The target was a pentatricopeptide repeat-containing protein from Kingdonia uniflora.

Target sequence: MVRESDVKPDQVTFVALISACSHAGLVEEGLTYFKEMDKEYGITPLDENHGYVVDLLARAGRLDEAKSFIAAMPKKPGPSVWGALRSAFKIYKEISK

Starting minibinder sequence: MKYLKIKKIIRILKIFIKIVEKEMKKYGGNPPSPLSPRLYRNYLNSKRFLKKLEELEELEEEQ

Predicted complex (target, then binder):
């Protein structure tokens, strides 16, 4: 109990962890940590975190889930989310042609 | 849910750090990285977080 406040994850910690999941291709883990940061720790996700989630889903080919995720955002998408979408569209465009 | 979750987080952070460090080796290592400032920041924060988690894990084993 006594050390938990010293090691308790904060916004910086979750940004790093979700970024790590994104780069490692760990989709379910990244989604779980994203939900936990808000629901378990009361930490409001940044645009950067939303961007990593969109990137995770898009690279896994789960574009409908990425759309639903964006539609559920409490605030409109920022630069990180739009960048992730742009990358996803680039990949999709190349495949569909 | 503590140490199992911590071990998984440690593994994830180590994978990420290895990926970034491989990329940095292409450019002569540290510190002049062409990595984006955001990626480099996340890398440094990941190393710091990993160190804290490993310390916590070691203390629990000794105690």
């Amino acid at each position: 109990m006594v050390r938990e406040s010293d090691v308790k994850p904060d916004q910086v910690t979750f940004v790093a962890l979700i970024s790590a999941c994104s780069h490692a291709g760990l989709v379910e883990e990244g989604l779980t940590y994203f939900k936990e940061m808000d629901k378990e720790y009361g930490i409001t996700p940044l645009d950067e975190n939303h961007g990593y989630v969109v990137d995770l889903l898009a690279r896994a080919g789960r574009l409908d889930e990425a759309k639903s995720f964006i539609a559920a955002m409490p605030k409109k998408p920022g630069p990180s989310v739009w960048g992730a979408l742009r990358s996803a569209f680039k990949i999709y465009k190349e495949i569909s042609k | 849910m503590k140490y199992l979750k911590i071990k998984k987080i440690i593994r994830i952070l180590k994978i990420f750090i290895k990926i970034v460090e491989k990329e940095m080796k292409k450019y002569g290592g540290n510190p002049p990285s062409p990595l984006s400032p955001r990626l480099y920041r996340n890398y440094l924060n990941s190393k710091r977080f990993l160190k804290k988690l490993e310390e916590l894990e070691e203390l629990e084993e000794e105690q």

All structures and effects on binding were predicted by computer, not measured.

## Trial 1: Two leucines

We began with I12L+F49L. On the binder's first helix, I12 nestled among the target's A20, C21, L26, E29 and Y33; on its second, F49 rested against target T13.

The pair made predicted binding far weaker, so the starting design stayed. The variant could not be placed reliably on the target. Both positions remained hydrophobic, which suggested a problem of shape, though either change could have been responsible.

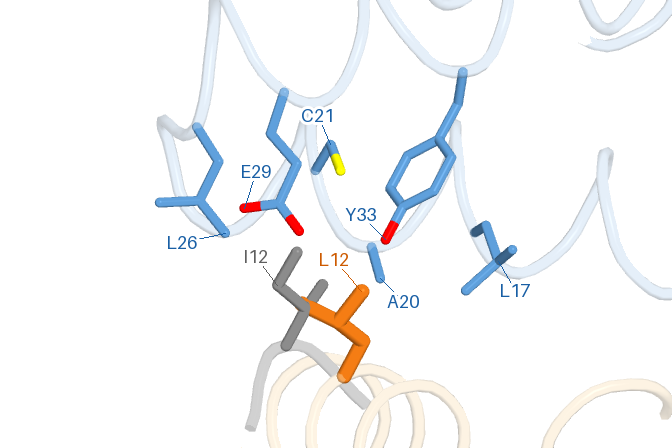
I12L beside target L17, A20, C21, L26, E29 and Y33, with the old side chain gray, the new one orange and target residues blue. In every panel, a dashed line is a polar contact in that particular model; a bond that most other predictions lack is treated as absent in the text.

## Trial 2: Two salt bridges

Next came K5Q+R41H. Binder K5, on the first helix, formed a salt bridge with target E36, as did R41, on the second, with target E48.

Against the starting design, modelled binding was far weaker, and no dependable complex emerged. Glutamine is neutral and histidine mostly so, making lost charge pairing a plausible cause.

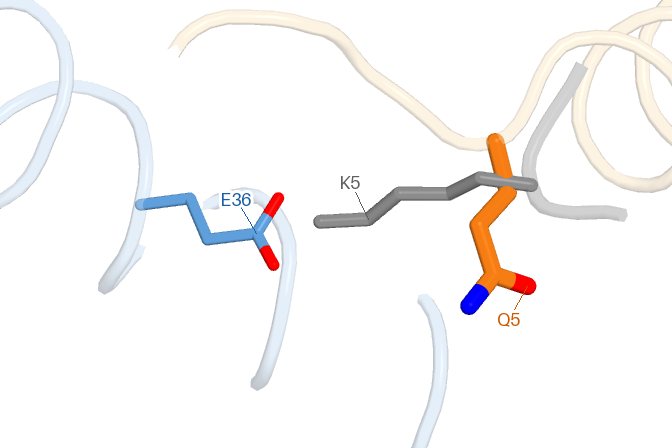
K5Q beside target E36.

## Trial 3: Smaller side chains

In I9A+F49L, the first helix gave up I9, which lay against target L17 and Y33, and the second gave up the ring touching target T13.

In our computational screen, this pair was predicted to strengthen binding, and it became the best design so far. A9 only grazed the old partners, but L49 reached both T13 and L17 of the target. Binder L13 also met L17, while binder R38 lost its salt bridge to target E48. Perhaps less bulk let the helices settle differently, though neither change was tested alone.

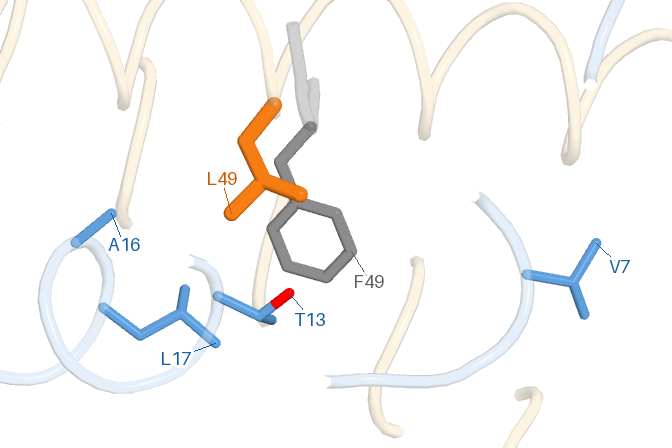
F49L beside target V7, T13, A16 and L17.

## Trial 4: Late in the second helix

E60I replaced a binder glutamate that had no lasting contact with the target.

The outcome was a more stable modelled complex, and we carried the change forward. I60 just brushed target V2. A nonpolar side chain probably suited that valine better, although so light a touch hardly explained the gain.

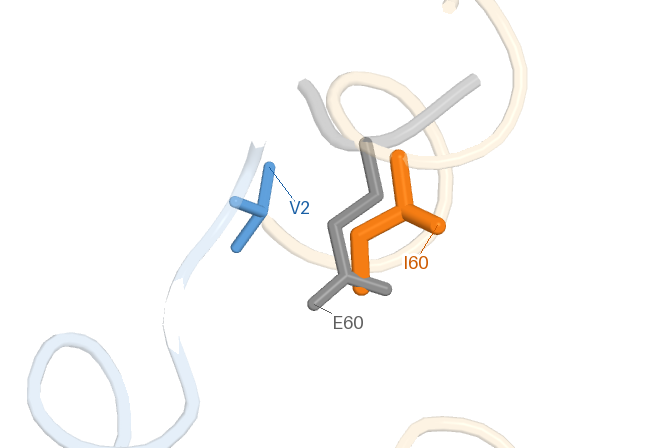
E60I beside target V2.

## Trial 5: Three changes of charge

Then came K5E+N45R+L59R. Binder K5 now paired with target E36 and E40. On the second helix, N45 leaned on target V12 and L59 skimmed target V2.

Compared with the best design so far, this binder showed a large loss of predicted affinity and had no credible placement. Repulsion between E5 and the target's glutamates was one suspect, but this trial could not separate the changes.

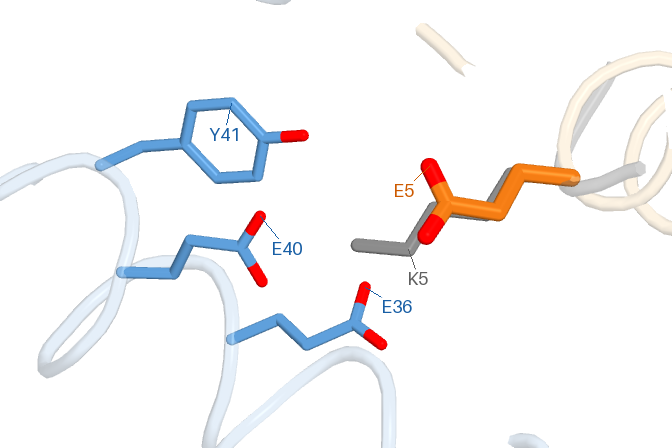
K5E overlaid on the earlier design's pose, beside target E36, E40 and Y41.

## Trial 6: Two arginines

What about N45R+L59R, replacing the same neighbors of target V12 and V2 while leaving binder K5 alone?

This weakened predicted affinity too, though less severely. R45 kept V12 and bridged to target E48, and R59 lay against V2. However, binder N42 lost its hydrogen bond to target S19, and binder R38 traded target E48 and S80 for Y52. The new contacts apparently did not repay that disturbance.

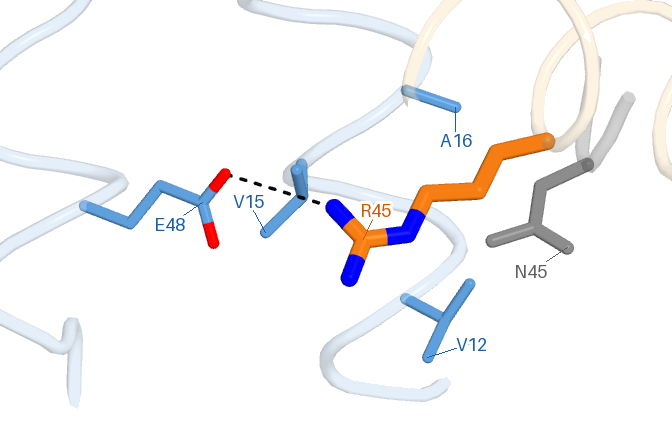
N45R beside target V12, V15, A16 and E48.

## Trial 7: Along the second helix

L39I+R41G+L56K altered binder L39, which rested on target H23; R41, which paired with target E48; and L56, which covered target V2 and V7.

Together they made computed binding weaker. I39 scarcely reached H23, G41 held no steady contact, and K56 kept only V7. Binder I6 gained target V7, but binder R38 and N42 both let go of E48. Lost packing, lost charge and glycine's tendency to loosen helices could each have contributed.

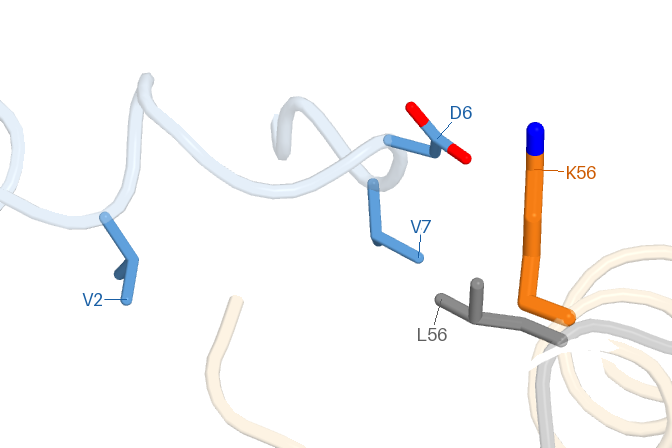
L56K beside target V2, D6 and V7.

## Trial 8: Exchanging polarity

With L39N+N42V, the binder leucine against target H23 became polar. Nearby N42, which hydrogen-bonded to target S19, E48 and Y52, became nonpolar.

Versus the best design so far, predicted binding was far weaker, with no trustworthy structure to inspect. Valine's side chain cannot make hydrogen bonds, and asparagine offers little hydrophobic surface, so either might have mismatched its surroundings.

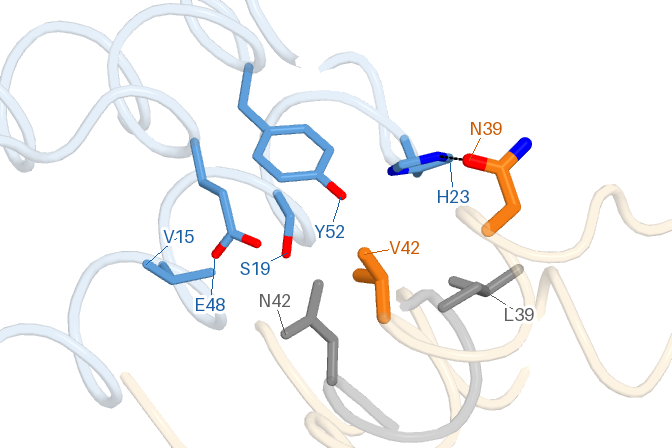
N42V and L39N beside target V15, S19, H23, E48 and Y52.

## Trial 9: Two valines

A9V+F16V took us back to the first helix, where A9 lightly touched target L17 and Y33, and F16 lay against target A20 and H23.

Our screen predicted that this pair would greatly weaken binding, and it found no convincing bound arrangement. Valine may have been too short to replace the ring, and it is a poorer helix former than alanine.

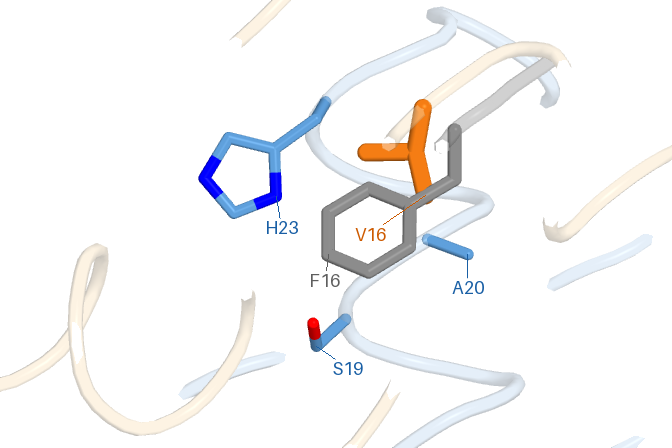
F16V beside target S19, A20 and H23.

## Trial 10: A single charge reversal

K5E, on its own, reversed the binder charge that paired with target E36 and E40.

The result was a greatly destabilized model complex, with the binder's position uncertain. This change was therefore sufficient for a loss like that in trial 5, most likely because it turned attraction into repulsion.

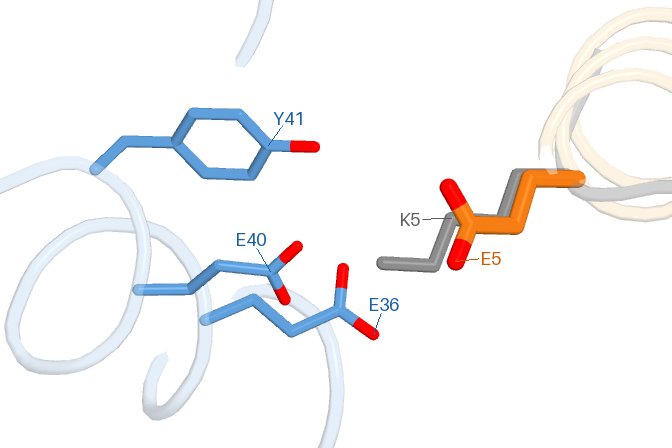
K5E superimposed on the earlier design's pose, with target E36, E40 and Y41.

## Trial 11: A single arginine

N45R likewise got its own trial, replacing the binder asparagine beside target V12.

Relative to the best design so far, it showed a loss of computed affinity. R45 still touched V12 but formed no salt bridge. Binder R38 gained a hydrogen bond to target Y52, while binder R41 and N42 lost their bonds to target E48. In this setting, arginine seemed to unsettle its polar neighbors.

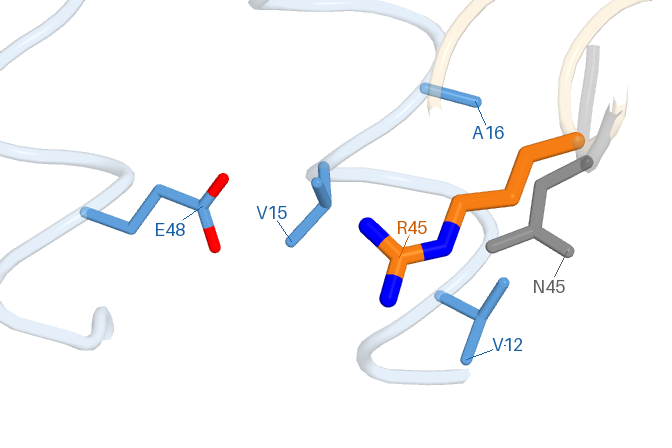
N45R beside target V12, V15, A16 and E48.

## Trial 12: Positions 2, 42 and 45

Next was K2T+N42D+N45R. K2, in the binder's opening loop, grazed target E4. N42 hydrogen-bonded to target S19, E48 and Y52, and N45 touched target V12.

This combination improved predicted affinity, and all three changes were carried forward. T2 still only grazed E4. D42 packed against target S19 and hydrogen-bonded to H23 and Y52, despite sitting near the negative E48. R45 moved onto target V15 and bridged to E48.

Elsewhere, binder R38 left E48 and S80 for a salt bridge with target D55, binder R41 bonded to Y52, and binder A9 settled against target L17. Binder K5 lost its bridge to target E36.

Why was R45 acceptable now? Possibly D42, a helical turn away, balanced the nearby arginines, while they eased its repulsion from E48. That remained an inference, since neither N42D nor K2T was isolated.

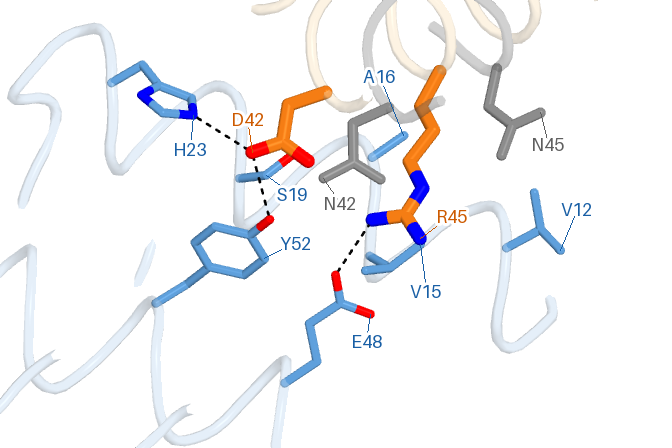
N42D and N45R beside target V15, S19, H23, E48 and Y52.

## Trial 13: The binder's tail

Q63V changed the binder's C-terminal residue, which lay against target M1 and V2 and hydrogen-bonded to the backbone of V2.

It made predicted binding far weaker. V63 retained only a faint touch on target M1. The shorter, nonpolar side chain presumably lacked both glutamine's reach and its hydrogen bonding.

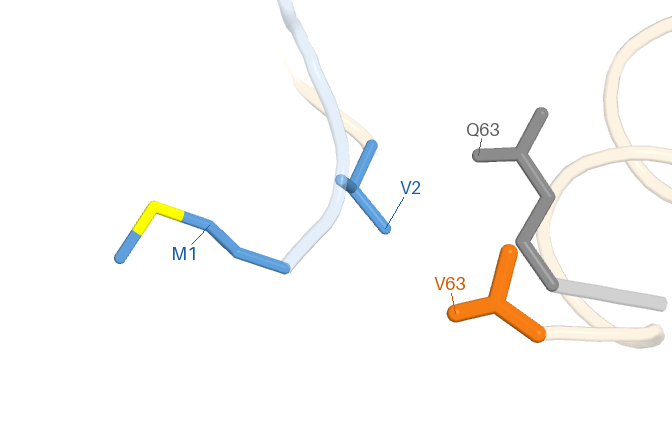
Q63V beside target M1 and V2.

## Trial 14: Moving a branch

I12L returned alone. At this stage, binder I12 sat among target C21, L26, E29 and Y33.

Set against the best design so far, modelled binding was weaker. L12 kept the other partners but lost Y33, and binder A9 came away from target L17. Since leucine and isoleucine are isomers, this patch appeared sensitive to where the side chain branched.

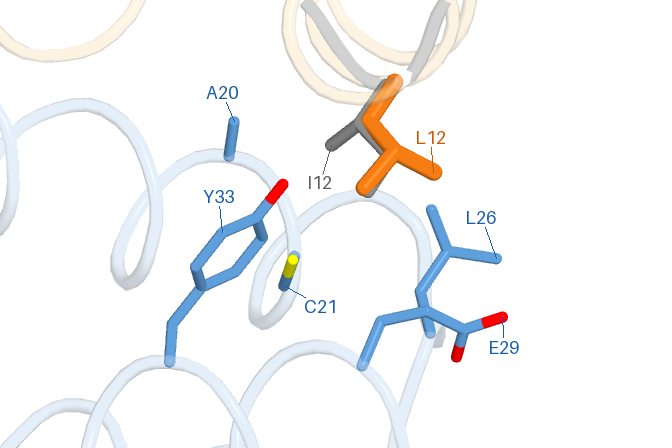
I12L beside target A20, C21, L26, E29 and Y33.

## Trial 15: Two isoleucines

Then we had M1I+R38I. Binder M1 lay on the target's loop residues V7 and P9, with a backbone-to-backbone hydrogen bond to V7. Binder R38 rested on target Y52 and bridged to D55.

In our screen, the pair was predicted to weaken binding. I1 hardly met V7, I38 only skimmed Y52, and binder D42 lost its packing on Y52. Shorter reach at either position, or the missing charge, could have explained it.

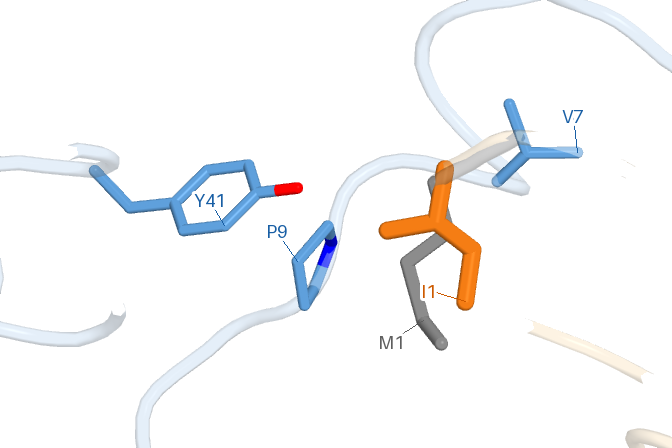
Binder M1I beside target V7, P9 and Y41.

## Trial 16: Positions 1 and 16

M1V+F16N replaced the binder methionine on target V7 and P9, along with the first-helix ring against target A20 and H23.

The predicted outcome was a much less stable complex, too uncertain for its contacts to be read. Both changes removed hydrophobic surface, a plausible cause, but their shares stayed unknown.

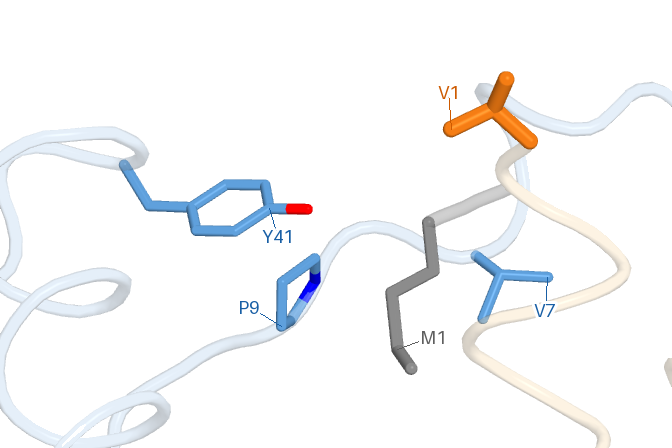
Binder M1V overlaid on the earlier design's pose, beside target V7, P9 and Y41.

## What the predictions favored

The overall best design came from trial 12. It carried K2T+I9A+N42D+N45R+F49L+E60I, and its predicted binding was far better than the starting design's.

Final sequence: MTYLKIKKAIRILKIFIKIVEKEMKKYGGNPPSPLSPRLYRDYLRSKRLLKKLEELEELIEEQ

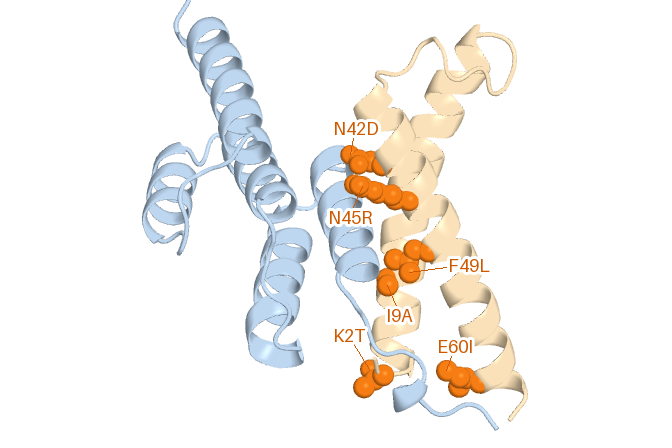
The final complex, with the target pale blue, the binder pale orange and side chains that differ from the start as orange spheres.

So what did this target want? On the binder's first helix, the predictions favored a positive residue at 5 facing target E40, and isoleucine over leucine at 12, against target C21, L26, E29 and Y33. Alanine at 9 and phenylalanine at 16 also belonged to the favored surface, though they were only varied in combinations.

On the second helix, they favored a polar network: D42 bonding to target H23 and Y52, with arginines at 38, 41 and 45 meeting target D55 and E48. Hydrophobic side chains flanked it, with L39 on target H23, L49 on T13, A16 and L17, and L56 and I60 on V2. At the binder's ends, long side chains fared best, with M1 on target V7 and P9, and Q63 hydrogen-bonding to the target's backbone.

The predictions argued against a negative charge at 5, leucine at 12, valine at 63, combinations that removed the ring at 16, and arginine at 45 without its accompanying changes.